Engineer: The target is an actinomycete thioredoxin: MATQTLTSQNFDEIVTGNDVVLVDFWADWCGPCKAFAPTFETSSEQHPDVVHGKVDTEAEQSLAAAANIRSIPTIMAFREGVLVFAQPGALPPAALEDLVSQVKGLDMDDVRKQLAEQEQQQQQS
The starting binder is a nanobody: QVQLVETGGGLVQPGGSLRLSCTASGFSVEEYNMTWYRQAPGKQRELVAVIFVVYNLTNYTDSVRGRFTISRDNTKNMVYLQMNSLKPEDTAVYYCNVFGSESWGQGTQVTVSS

The predicted pose of the binder on its target:
């Protein structure tokens, strides 16, 4: 199976243990979520080196709340355990491919530098 | 209704600077990953810069890294592209968009010429 179910029990392990993780937050009552699912599944088959996780927000309400999910579908991406992308709404197939490429292409030294600079600004305000 | 309007383009000499602005209506720029693209005559539209929702992380195409800066002002619902050390190869129509959107505005022309 190319996609895998994420729950409060395995979310941290999967996100921190893999280089690139994409997460689709969804629910069965959500028509746009169901329309997006084939696009996400296809991406998981084309990118076996990228974890494609799905969180059922009805089954995992605490996880969705901790992730600050305000609407579904919401797509998140993690690189080396760091959340680097979050956006409400489904993505067209070409945009999901672009997302995979951008996340893989991130310079994580630069990302960590930007995070450190933001932490300094928050401490000084 | 969702709308993005690009302004701030113009004619500038090599080495000069311009600041492009993108005014958003119908949605909040702080909730979406925002991009700048450009398209030179006869070329495909290319990603120039992205500002992510998460931590306002930024990323750039290699040809502009260190010269261009993307930013946003959530209170004014605007996105900016500060362009420094401009080169003739930066000549293009510049477009602002939400990541993944296939709906494009008119863009703003930037021309770098002696």
């Amino acid at each position: 199976m190319a996609t895998q179910t994420l729950t409060s029990q395995n979310f941290d392990e999967i996100v921190t243990g893999n280089d690139v993780v994409l997460v689709d937050f969804w629910a069965d009552w959500c028509g746009p979520c169901k329309a997006f699912a084939p696009t996400f599944e296809t991406s998981s088959e084309q990118h076996p080196d990228v974890v494609h996780g799905k969180v059922d927000t009805e089954a995992e309400q605490s996880l969705a709340a901790a992730a600050n999910i305000r609407s579904i579908p919401t797509i998140m991406a993690f690189r080396e355990g760091v959340l680097v992308f979050a956006q409400p709404g489904a993505l067209p197939p070409a945009a999901l491919e672009d997302l995979v490429s951008q996340v893989k292409g991130l310079d994580m030294d630069d990302v960590r530098k930007q995070l450190a600079e933001q932490e300094q600004q928050q401490q000084q305000s | 209704q969702v709308q993005l309007v690009e302004t701030g383009g113009g004619l500038v000499q090599p080495g000069g600077s311009l600041r492009l602005s993108c005014t958003a209506s119908g949605f909040s720029v702080e909730e979406y990953n925002m991009t700048w693209y450009r398209q030179a005559p006869g070329k495909q539209r290319e990603l120039v810069a992205v500002i992510f929702v998460v931590y306002n992380l930024t990323n750039y195409t290699d040809s502009v890294r260190g010269r261009f800066t993307i930013s946003r002002d959530n209170t004014k619902n605007m996105v900016y592209l500060q362009m420094n050390s401009l080169k003739p190869e930066d000549t293009a129509v510049y477009y602002c968009n939400v990541f993944g959107s296939e709906s494009w505005g008119q863009g703003t022309q930037v021309t770098v010429s002696s």
With both chains numbered sequentially, how does it sit?

Analyst: It lies across the target's strand from Leu83 to Gln87 and the neighbouring helices. The binder's CDR1 hydrogen-bonds to the strand, CDR2 reaches the C-terminal helix, and CDR3 covers a largely hydrophobic patch. All structures and outcomes here are computed, with no binder made or tested.

Engineer: Binder Phe99 in CDR3 rests against target Phe85, Leu91, Asp98 and Leu99, and its backbone bonds to Gln87. Is binding up, down or flat after Phe99Gln?

Analyst: Far down, as predicted, with no reliable pose. A polar amide probably cannot replace the ring on that greasy patch.

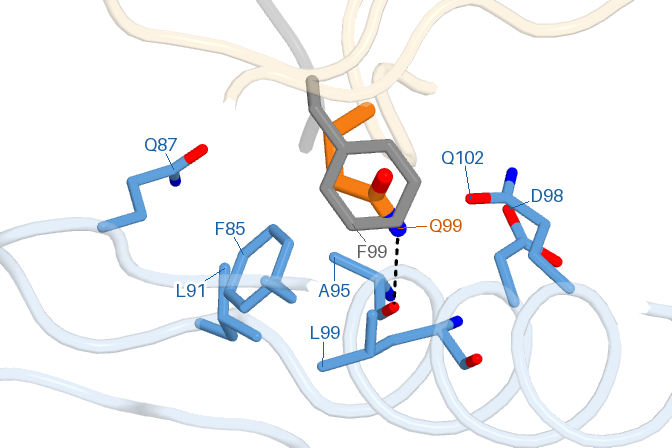
Phe99Gln near target Phe85, Leu91 and Leu99, with old side chains gray, new ones orange and target residues blue. Dashes in these pictures mark polar contacts in a single prediction; the text follows the consensus of the predictions, so the two can differ.

Engineer: Binder Leu57 in CDR2 touches target Val84, Val111 and Gln114, while Gly100 grazes Pro92 and Ala95. Do you estimate that Leu57Arg + Gly100Asp strengthens, weakens or preserves binding?

Analyst: Weakens it greatly, by this estimate. The placement becomes uncertain, perhaps because both charges face nonpolar surfaces.

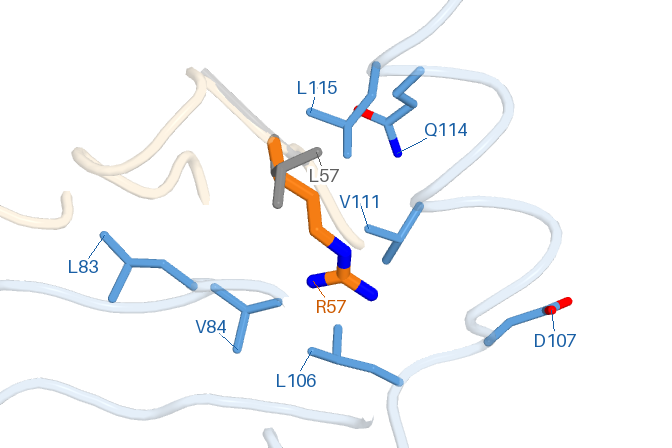
Leu57Arg, overlaid on the earlier pose, near target Val84 and Val111.

Engineer: Binder Asn33 in CDR1 bonds to target Ala86 and Gln87. It touches Phe85, as do binder Phe52 and Val54, the latter also meeting Leu83 and Val84. Does Asn33Thr + Phe52Trp + Val54Leu sacrifice binding strength?

Analyst: Yes, a great deal is predicted to go, and no dependable pose emerges. Lost bonds or crowding could be responsible.

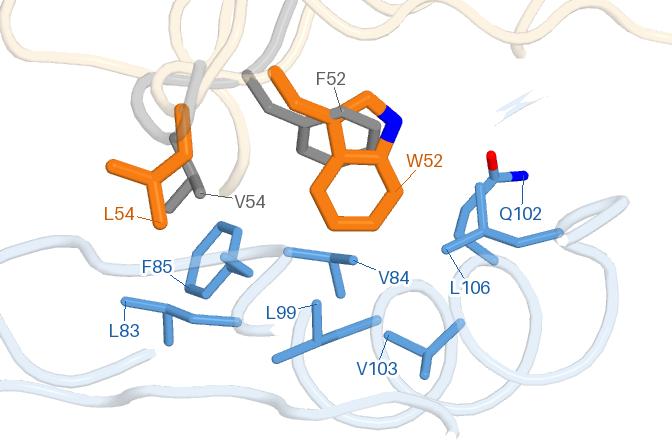
Phe52Trp and Val54Leu near target Leu83, Val84 and Phe85.

Engineer: Binder Asn59 leans on target Leu106. Changing it with those two Phe85 partners, Asn33 and Phe99, is Asn33Leu + Asn59Asp + Phe99Ser up, down or flat?

Analyst: Down, in the model, without a trustworthy pose. Losing both the amide and the ring plausibly loosens the grip on the strand.

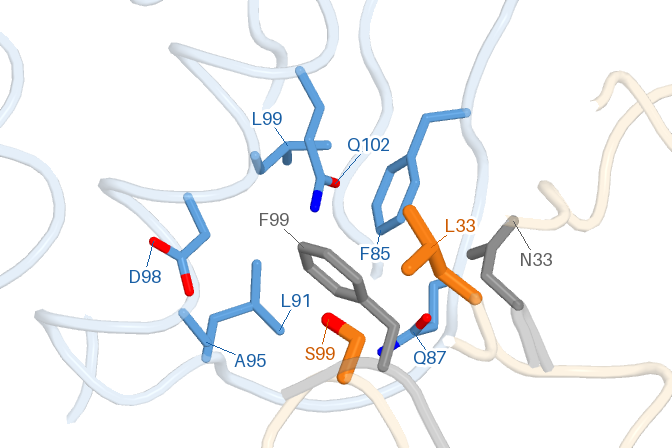
Phe99Ser and Asn33Leu near target Phe85 and Gln87.

Engineer: Binder Thr58 bonds to target Gln114 through backbone and side chain. What is your estimate for Thr58His + Phe99Val, which also alters the ring on the patch?

Analyst: Predicted binding weakens, and the pose is unsettled. Valine may be too short to cover the patch, though histidine could contribute.

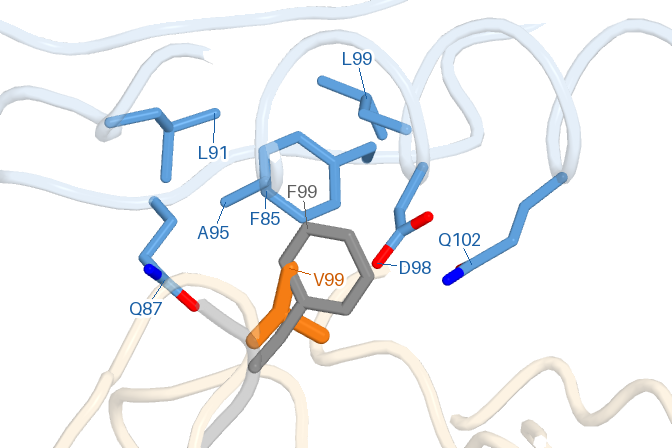
Phe99Val near target Phe85, Leu91 and Leu99.

Engineer: Binder Tyr32 lies against target Gln87, which Phe99's backbone also holds. Does Tyr32Leu + Phe99Asn sacrifice strength?

Analyst: Yes, heavily, the prediction says. No convincing pose forms, and a polar residue at 99 is again a suspect.

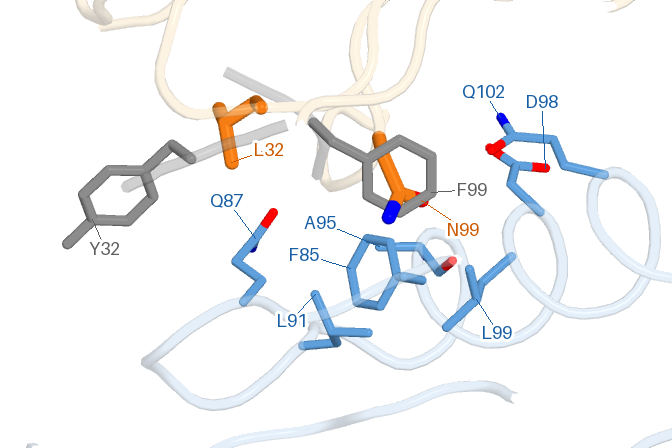
Phe99Asn and Tyr32Leu near target Phe85 and Gln87.

Engineer: Binder Val54 touches target Leu83 to Phe85, and Leu57 touches Val84, Val111 and Gln114. Up, down or flat after Val54Pro + Leu57Ile?

Analyst: Far up, as computed, making this the running best. Pro54 keeps only Leu83, while Ile57 trades Gln114 for Leu115. Binder Tyr55 gains target Leu83, and binder Val53 forms a backbone-to-backbone bond with target Ala86. Proline may set the loop's shape while isoleucine suits the hydrophobic groove, but their shares are unresolved.

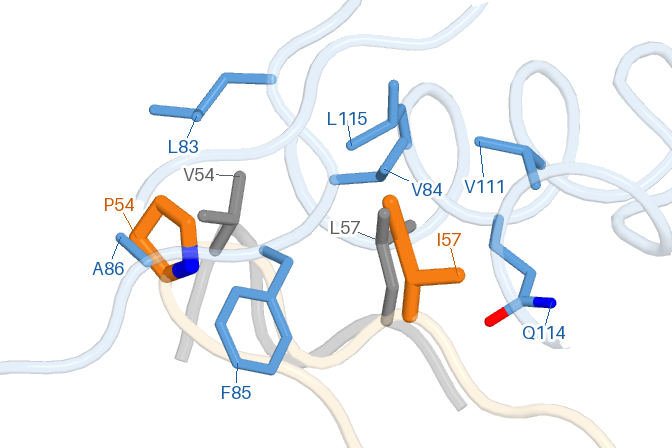
Leu57Ile and Val54Pro near target Leu83, Val84, Val111 and Leu115.

Engineer: Binder Tyr55 now touches target Leu83 and Leu115, its backbone bonding to Gln118, and Gly100 skims Pro92 and Ala95. Would Tyr55Trp + Gly100Asn strengthen, weaken or preserve binding?

Analyst: Weaken it sharply, by this estimate. Trp55 swaps packing on target Leu83 for a bond to its backbone. Asn100 bonds to target Gln87 and Ala90 and touches Leu91. The added bonds may not repay the extra bulk.

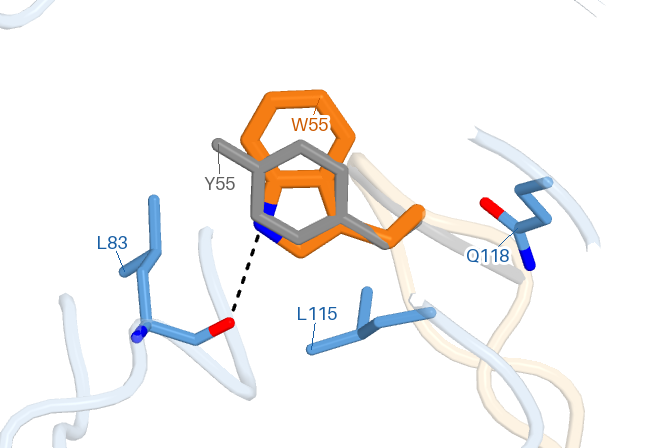
Tyr55Trp near target Leu83, Leu115 and Gln118.

Engineer: Binder Ile57 sits among target Val84, Val111 and Leu115. Does Ile57Thr sacrifice strength?

Analyst: Yes, the predicted loss is large. Thr57 touches only target Val111 and Gln114, and binder Thr58 loses both Gln114 bonds, despite gains elsewhere. The groove seems to need a larger, nonpolar side chain.

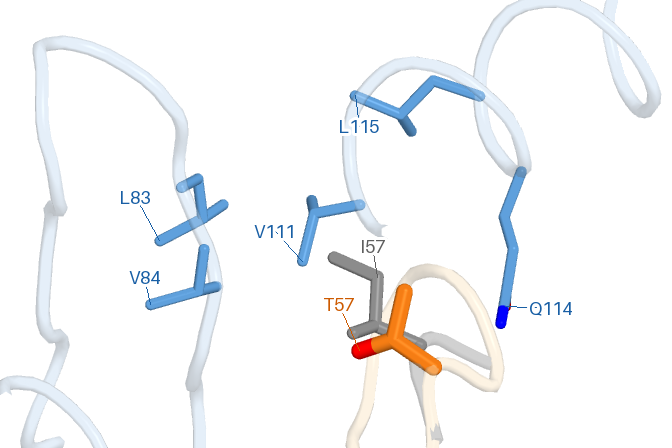
Ile57Thr near target Val84, Val111 and Leu115.

Engineer: Flanking Ile57 in its groove, binder Asn56's backbone bonds to target Gln118, and Thr58 holds Gln114. Up, down or flat after Asn56Arg + Ile57Leu + Thr58Ser?

Analyst: Far down, in the model. Arg56 and Ser58 make no lasting contact, and Leu57 exchanges target Leu115 for Gln114. The loop's hold on the helix probably slackens.

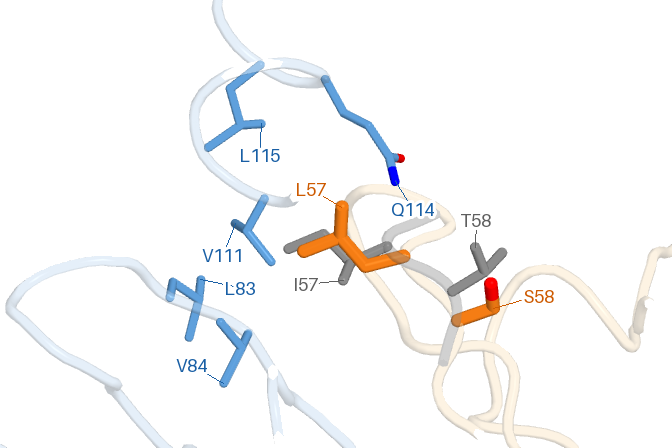
Ile57Leu and Thr58Ser near target Val111, Gln114 and Leu115.

Engineer: Binder Val53 bonds to target Ala86, Pro54 touches Leu83, and Tyr55 meets Leu83, Leu115 and Gln118. Your estimate for Val53Ala + Pro54Val + Tyr55Leu?

Analyst: Predicted binding weakens. Val54 adds target Phe85 and Ala86, but Ala53 loses its bond and Leu55 loses Leu83. Removing proline may unsettle the loop.

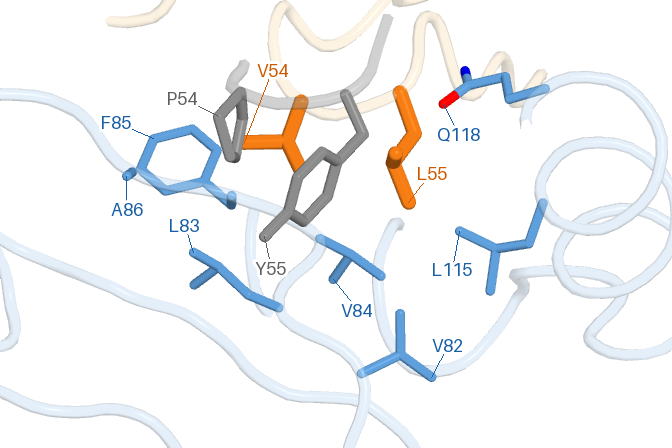
Tyr55Leu and Pro54Val near target Leu83, Phe85 and Leu115.

Engineer: Does Tyr55Leu alone, at that same contact with target Leu83 and Leu115, sacrifice strength?

Analyst: No, predicted strength improves, and this becomes the running best. Leu55 keeps both leucines and the Gln118 bond, although binder Ile57 loses target Val84. The contacts don't explain the gain; a smaller aliphatic group may simply fit better. The previous mutant's loss therefore points to its other substitutions.

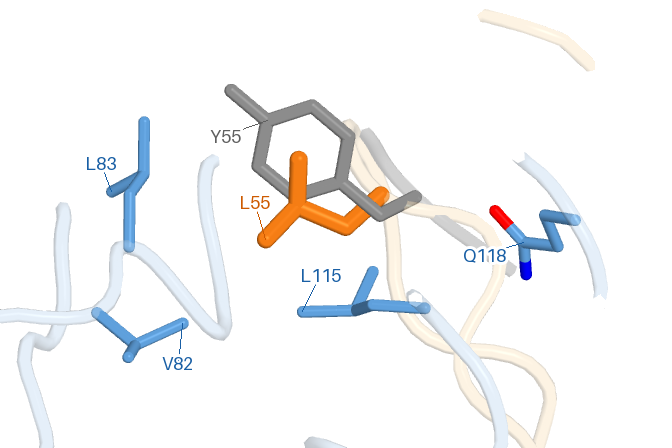
Tyr55Leu near target Leu83, Leu115 and Gln118.

Engineer: Binder Gly100 just brushes target Leu91, Pro92 and Ala95. Up, down or flat after Gly100Asp?

Analyst: Far down, as predicted. Asp100 bonds to target Gln87 and touches Leu91, but binder Phe99 loses its own Gln87 bond. A side chain here probably disturbs the backbone, which would also fit the asparagine mutant.

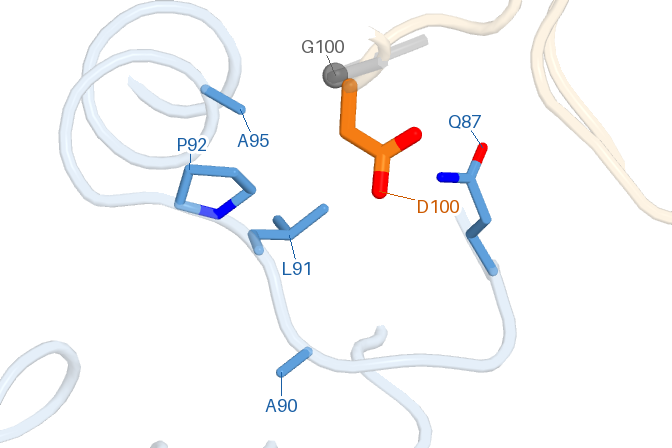
Gly100Asp near target Gln87, Leu91 and Pro92.

Engineer: Binder Asn33 holds target Ala86 and Gln87, Thr58 holds Gln114, and Asn59 touches Leu106. Would Asn33Tyr + Thr58Glu + Asn59Ala strengthen, weaken or preserve binding?

Analyst: Weaken it greatly, by this estimate. Tyr33 reaches target Gln102 but drops the side-chain bonds to the strand. Glu58 keeps only its backbone bond, Ala59 loses contact, and binder Phe52 leaves target Phe85. Any of these losses could matter.

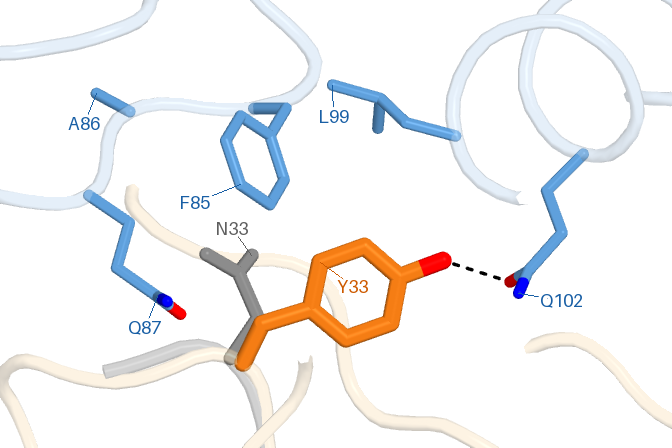
Asn33Tyr near target Phe85, Gln87 and Gln102.

Engineer: Binder Tyr32 now covers target Gln87 and Pro88, and Val53 bonds to Ala86. Does Tyr32Ser + Val53Gly sacrifice strength?

Analyst: Yes, severely, in the model. Neither new residue stays in contact, and binder Asn33 loses its backbone bond to target Gln87. Serine likely lacks reach, and glycine may loosen the loop.

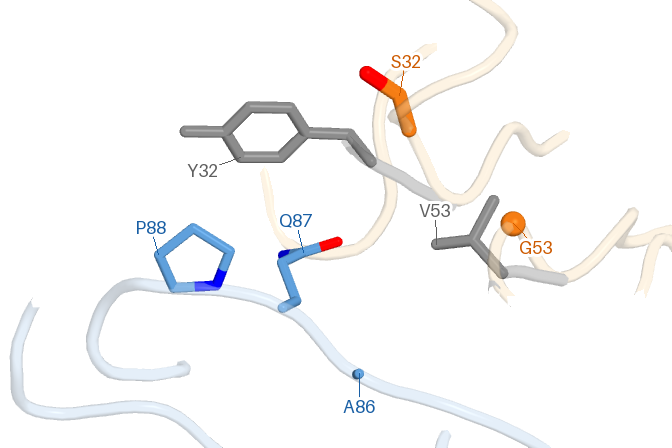
Tyr32Ser and Val53Gly near target Ala86, Gln87 and Pro88.

Engineer: Binder Asn33's side chain bonds to target Gln87 and the backbone of Ala86. Up, down or flat after Asn33Glu?

Analyst: Down, as computed. Glu33 gives up both bonds for one to target Gln102, and binder Phe52 again leaves target Phe85. The strand appears to prefer a short amide, which can donate hydrogen bonds as well as accept them.

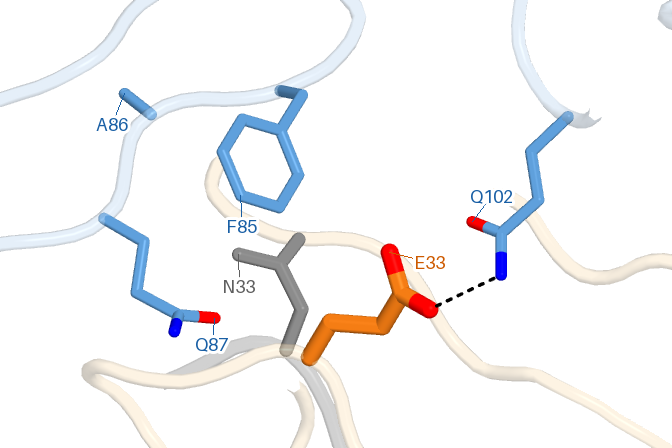
Asn33Glu near target Ala86, Gln87 and Gln102.

Engineer: Binder Phe52 touches target Phe85, while the backbones of Val53 and Asn56 bond to Ala86 and Gln118. Your estimate for Phe52Tyr + Val53Ala + Asn56His?

Analyst: Predicted binding strengthens, so this is the new running best. Both backbone bonds survive, Tyr52 keeps target Phe85 and adds a bond to Gln102, and binder Phe99 gains target Ala95. The hydroxyl is a plausible cause, though no mutant isolates it.

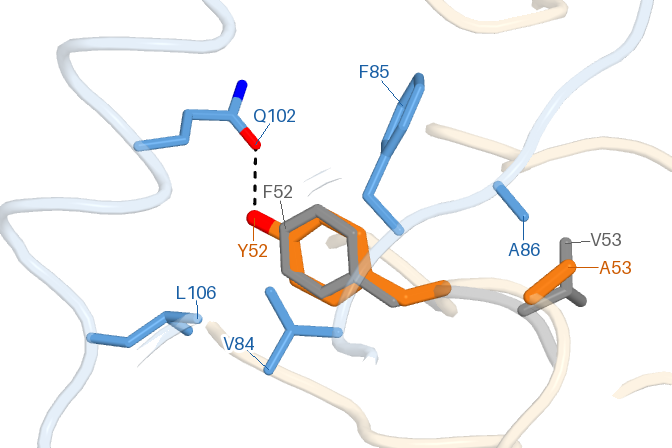
Phe52Tyr and Val53Ala near target Phe85, Ala86 and Gln102.

Engineer: Binder Tyr32 lies on target Gln87 and Pro88, and Pro54 on Leu83. Does Tyr32Lys + Pro54Leu sacrifice strength?

Analyst: Yes, the expected loss is large. Lys32 makes no stable contact, and Leu54 adds target Val84. Binder Asn33 loses two strand bonds and Tyr52 its Gln102 bond, while the framework gains target Asp98 and Gln102, suggesting that the nanobody shifts.

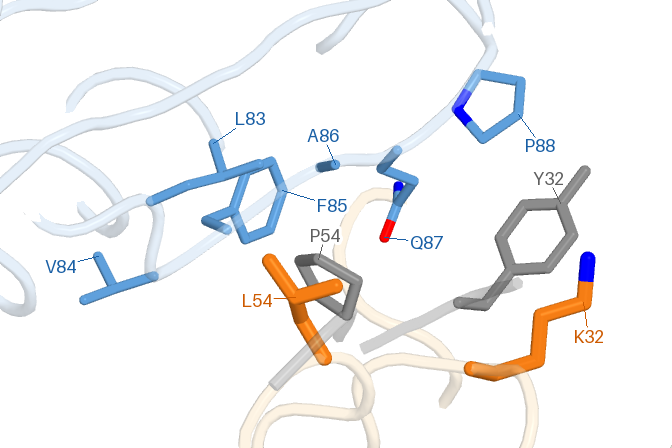
Pro54Leu and Tyr32Lys near target Leu83, Gln87 and Pro88.

Engineer: Binder Val50 grazes target Gln102, Tyr52 meets Phe85 and Gln102, and Phe99 spans the patch. Up, down or flat after Val50Ile + Tyr52Asn + Phe99Ile?

Analyst: Far down, as predicted. Ile50 has no steady partner, Asn52 bonds only to target Val84's backbone, and Ile99 retains just Phe85 and the Gln87 bond. Losing both rings probably leaves the patch poorly covered.

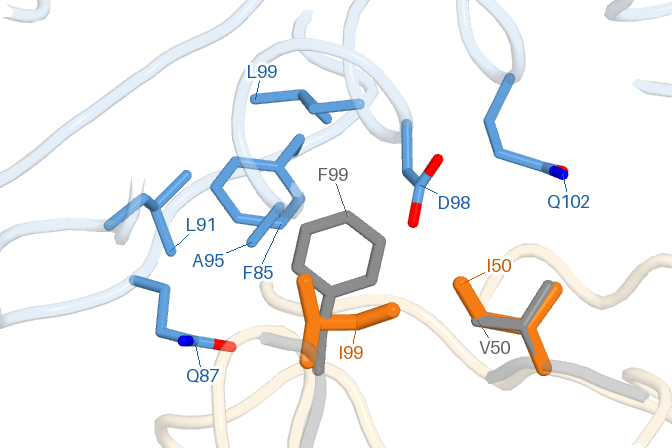
Phe99Ile and Val50Ile near target Phe85, Leu99 and Gln102.

Engineer: Which design comes out best overall?

Analyst: The one carrying Phe52Tyr + Val53Ala + Val54Pro + Tyr55Leu + Asn56His + Leu57Ile, with a confidently modelled interface and far better predicted binding than the start: QVQLVETGGGLVQPGGSLRLSCTASGFSVEEYNMTWYRQAPGKQRELVAVIYAPLHITNYTDSVRGRFTISRDNTKNMVYLQMNSLKPEDTAVYYCNVFGSESWGQGTQVTVSS

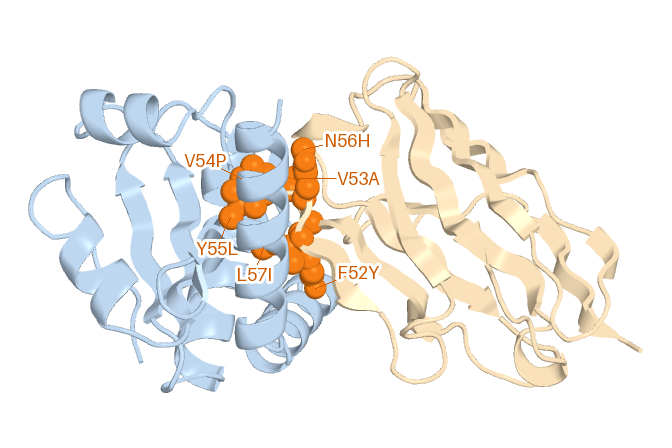
The final complex, with the target pale blue, the binder pale orange and side chains changed from the start as orange spheres.

Engineer: What does this target want from a binder?

Analyst: The predictions favor aromatic rings around target Phe85: binder Phe99 over the patch, and Tyr52 also bonding to Gln102. Along the strand, they favor binder Asn33's short amide, Tyr32 against target Gln87 and Pro88, and a backbone bond from position 53 to target Ala86. In CDR2, they favor Pro54, Leu55 and Ile57 against the target's leucines and valines, with Thr58 holding Gln114. Several of these preferences rest on combined substitutions. The single ones argue against glutamine at binder position 99, threonine at 57, glutamate at 33 and aspartate in place of Gly100, even where a new hydrogen bond appears.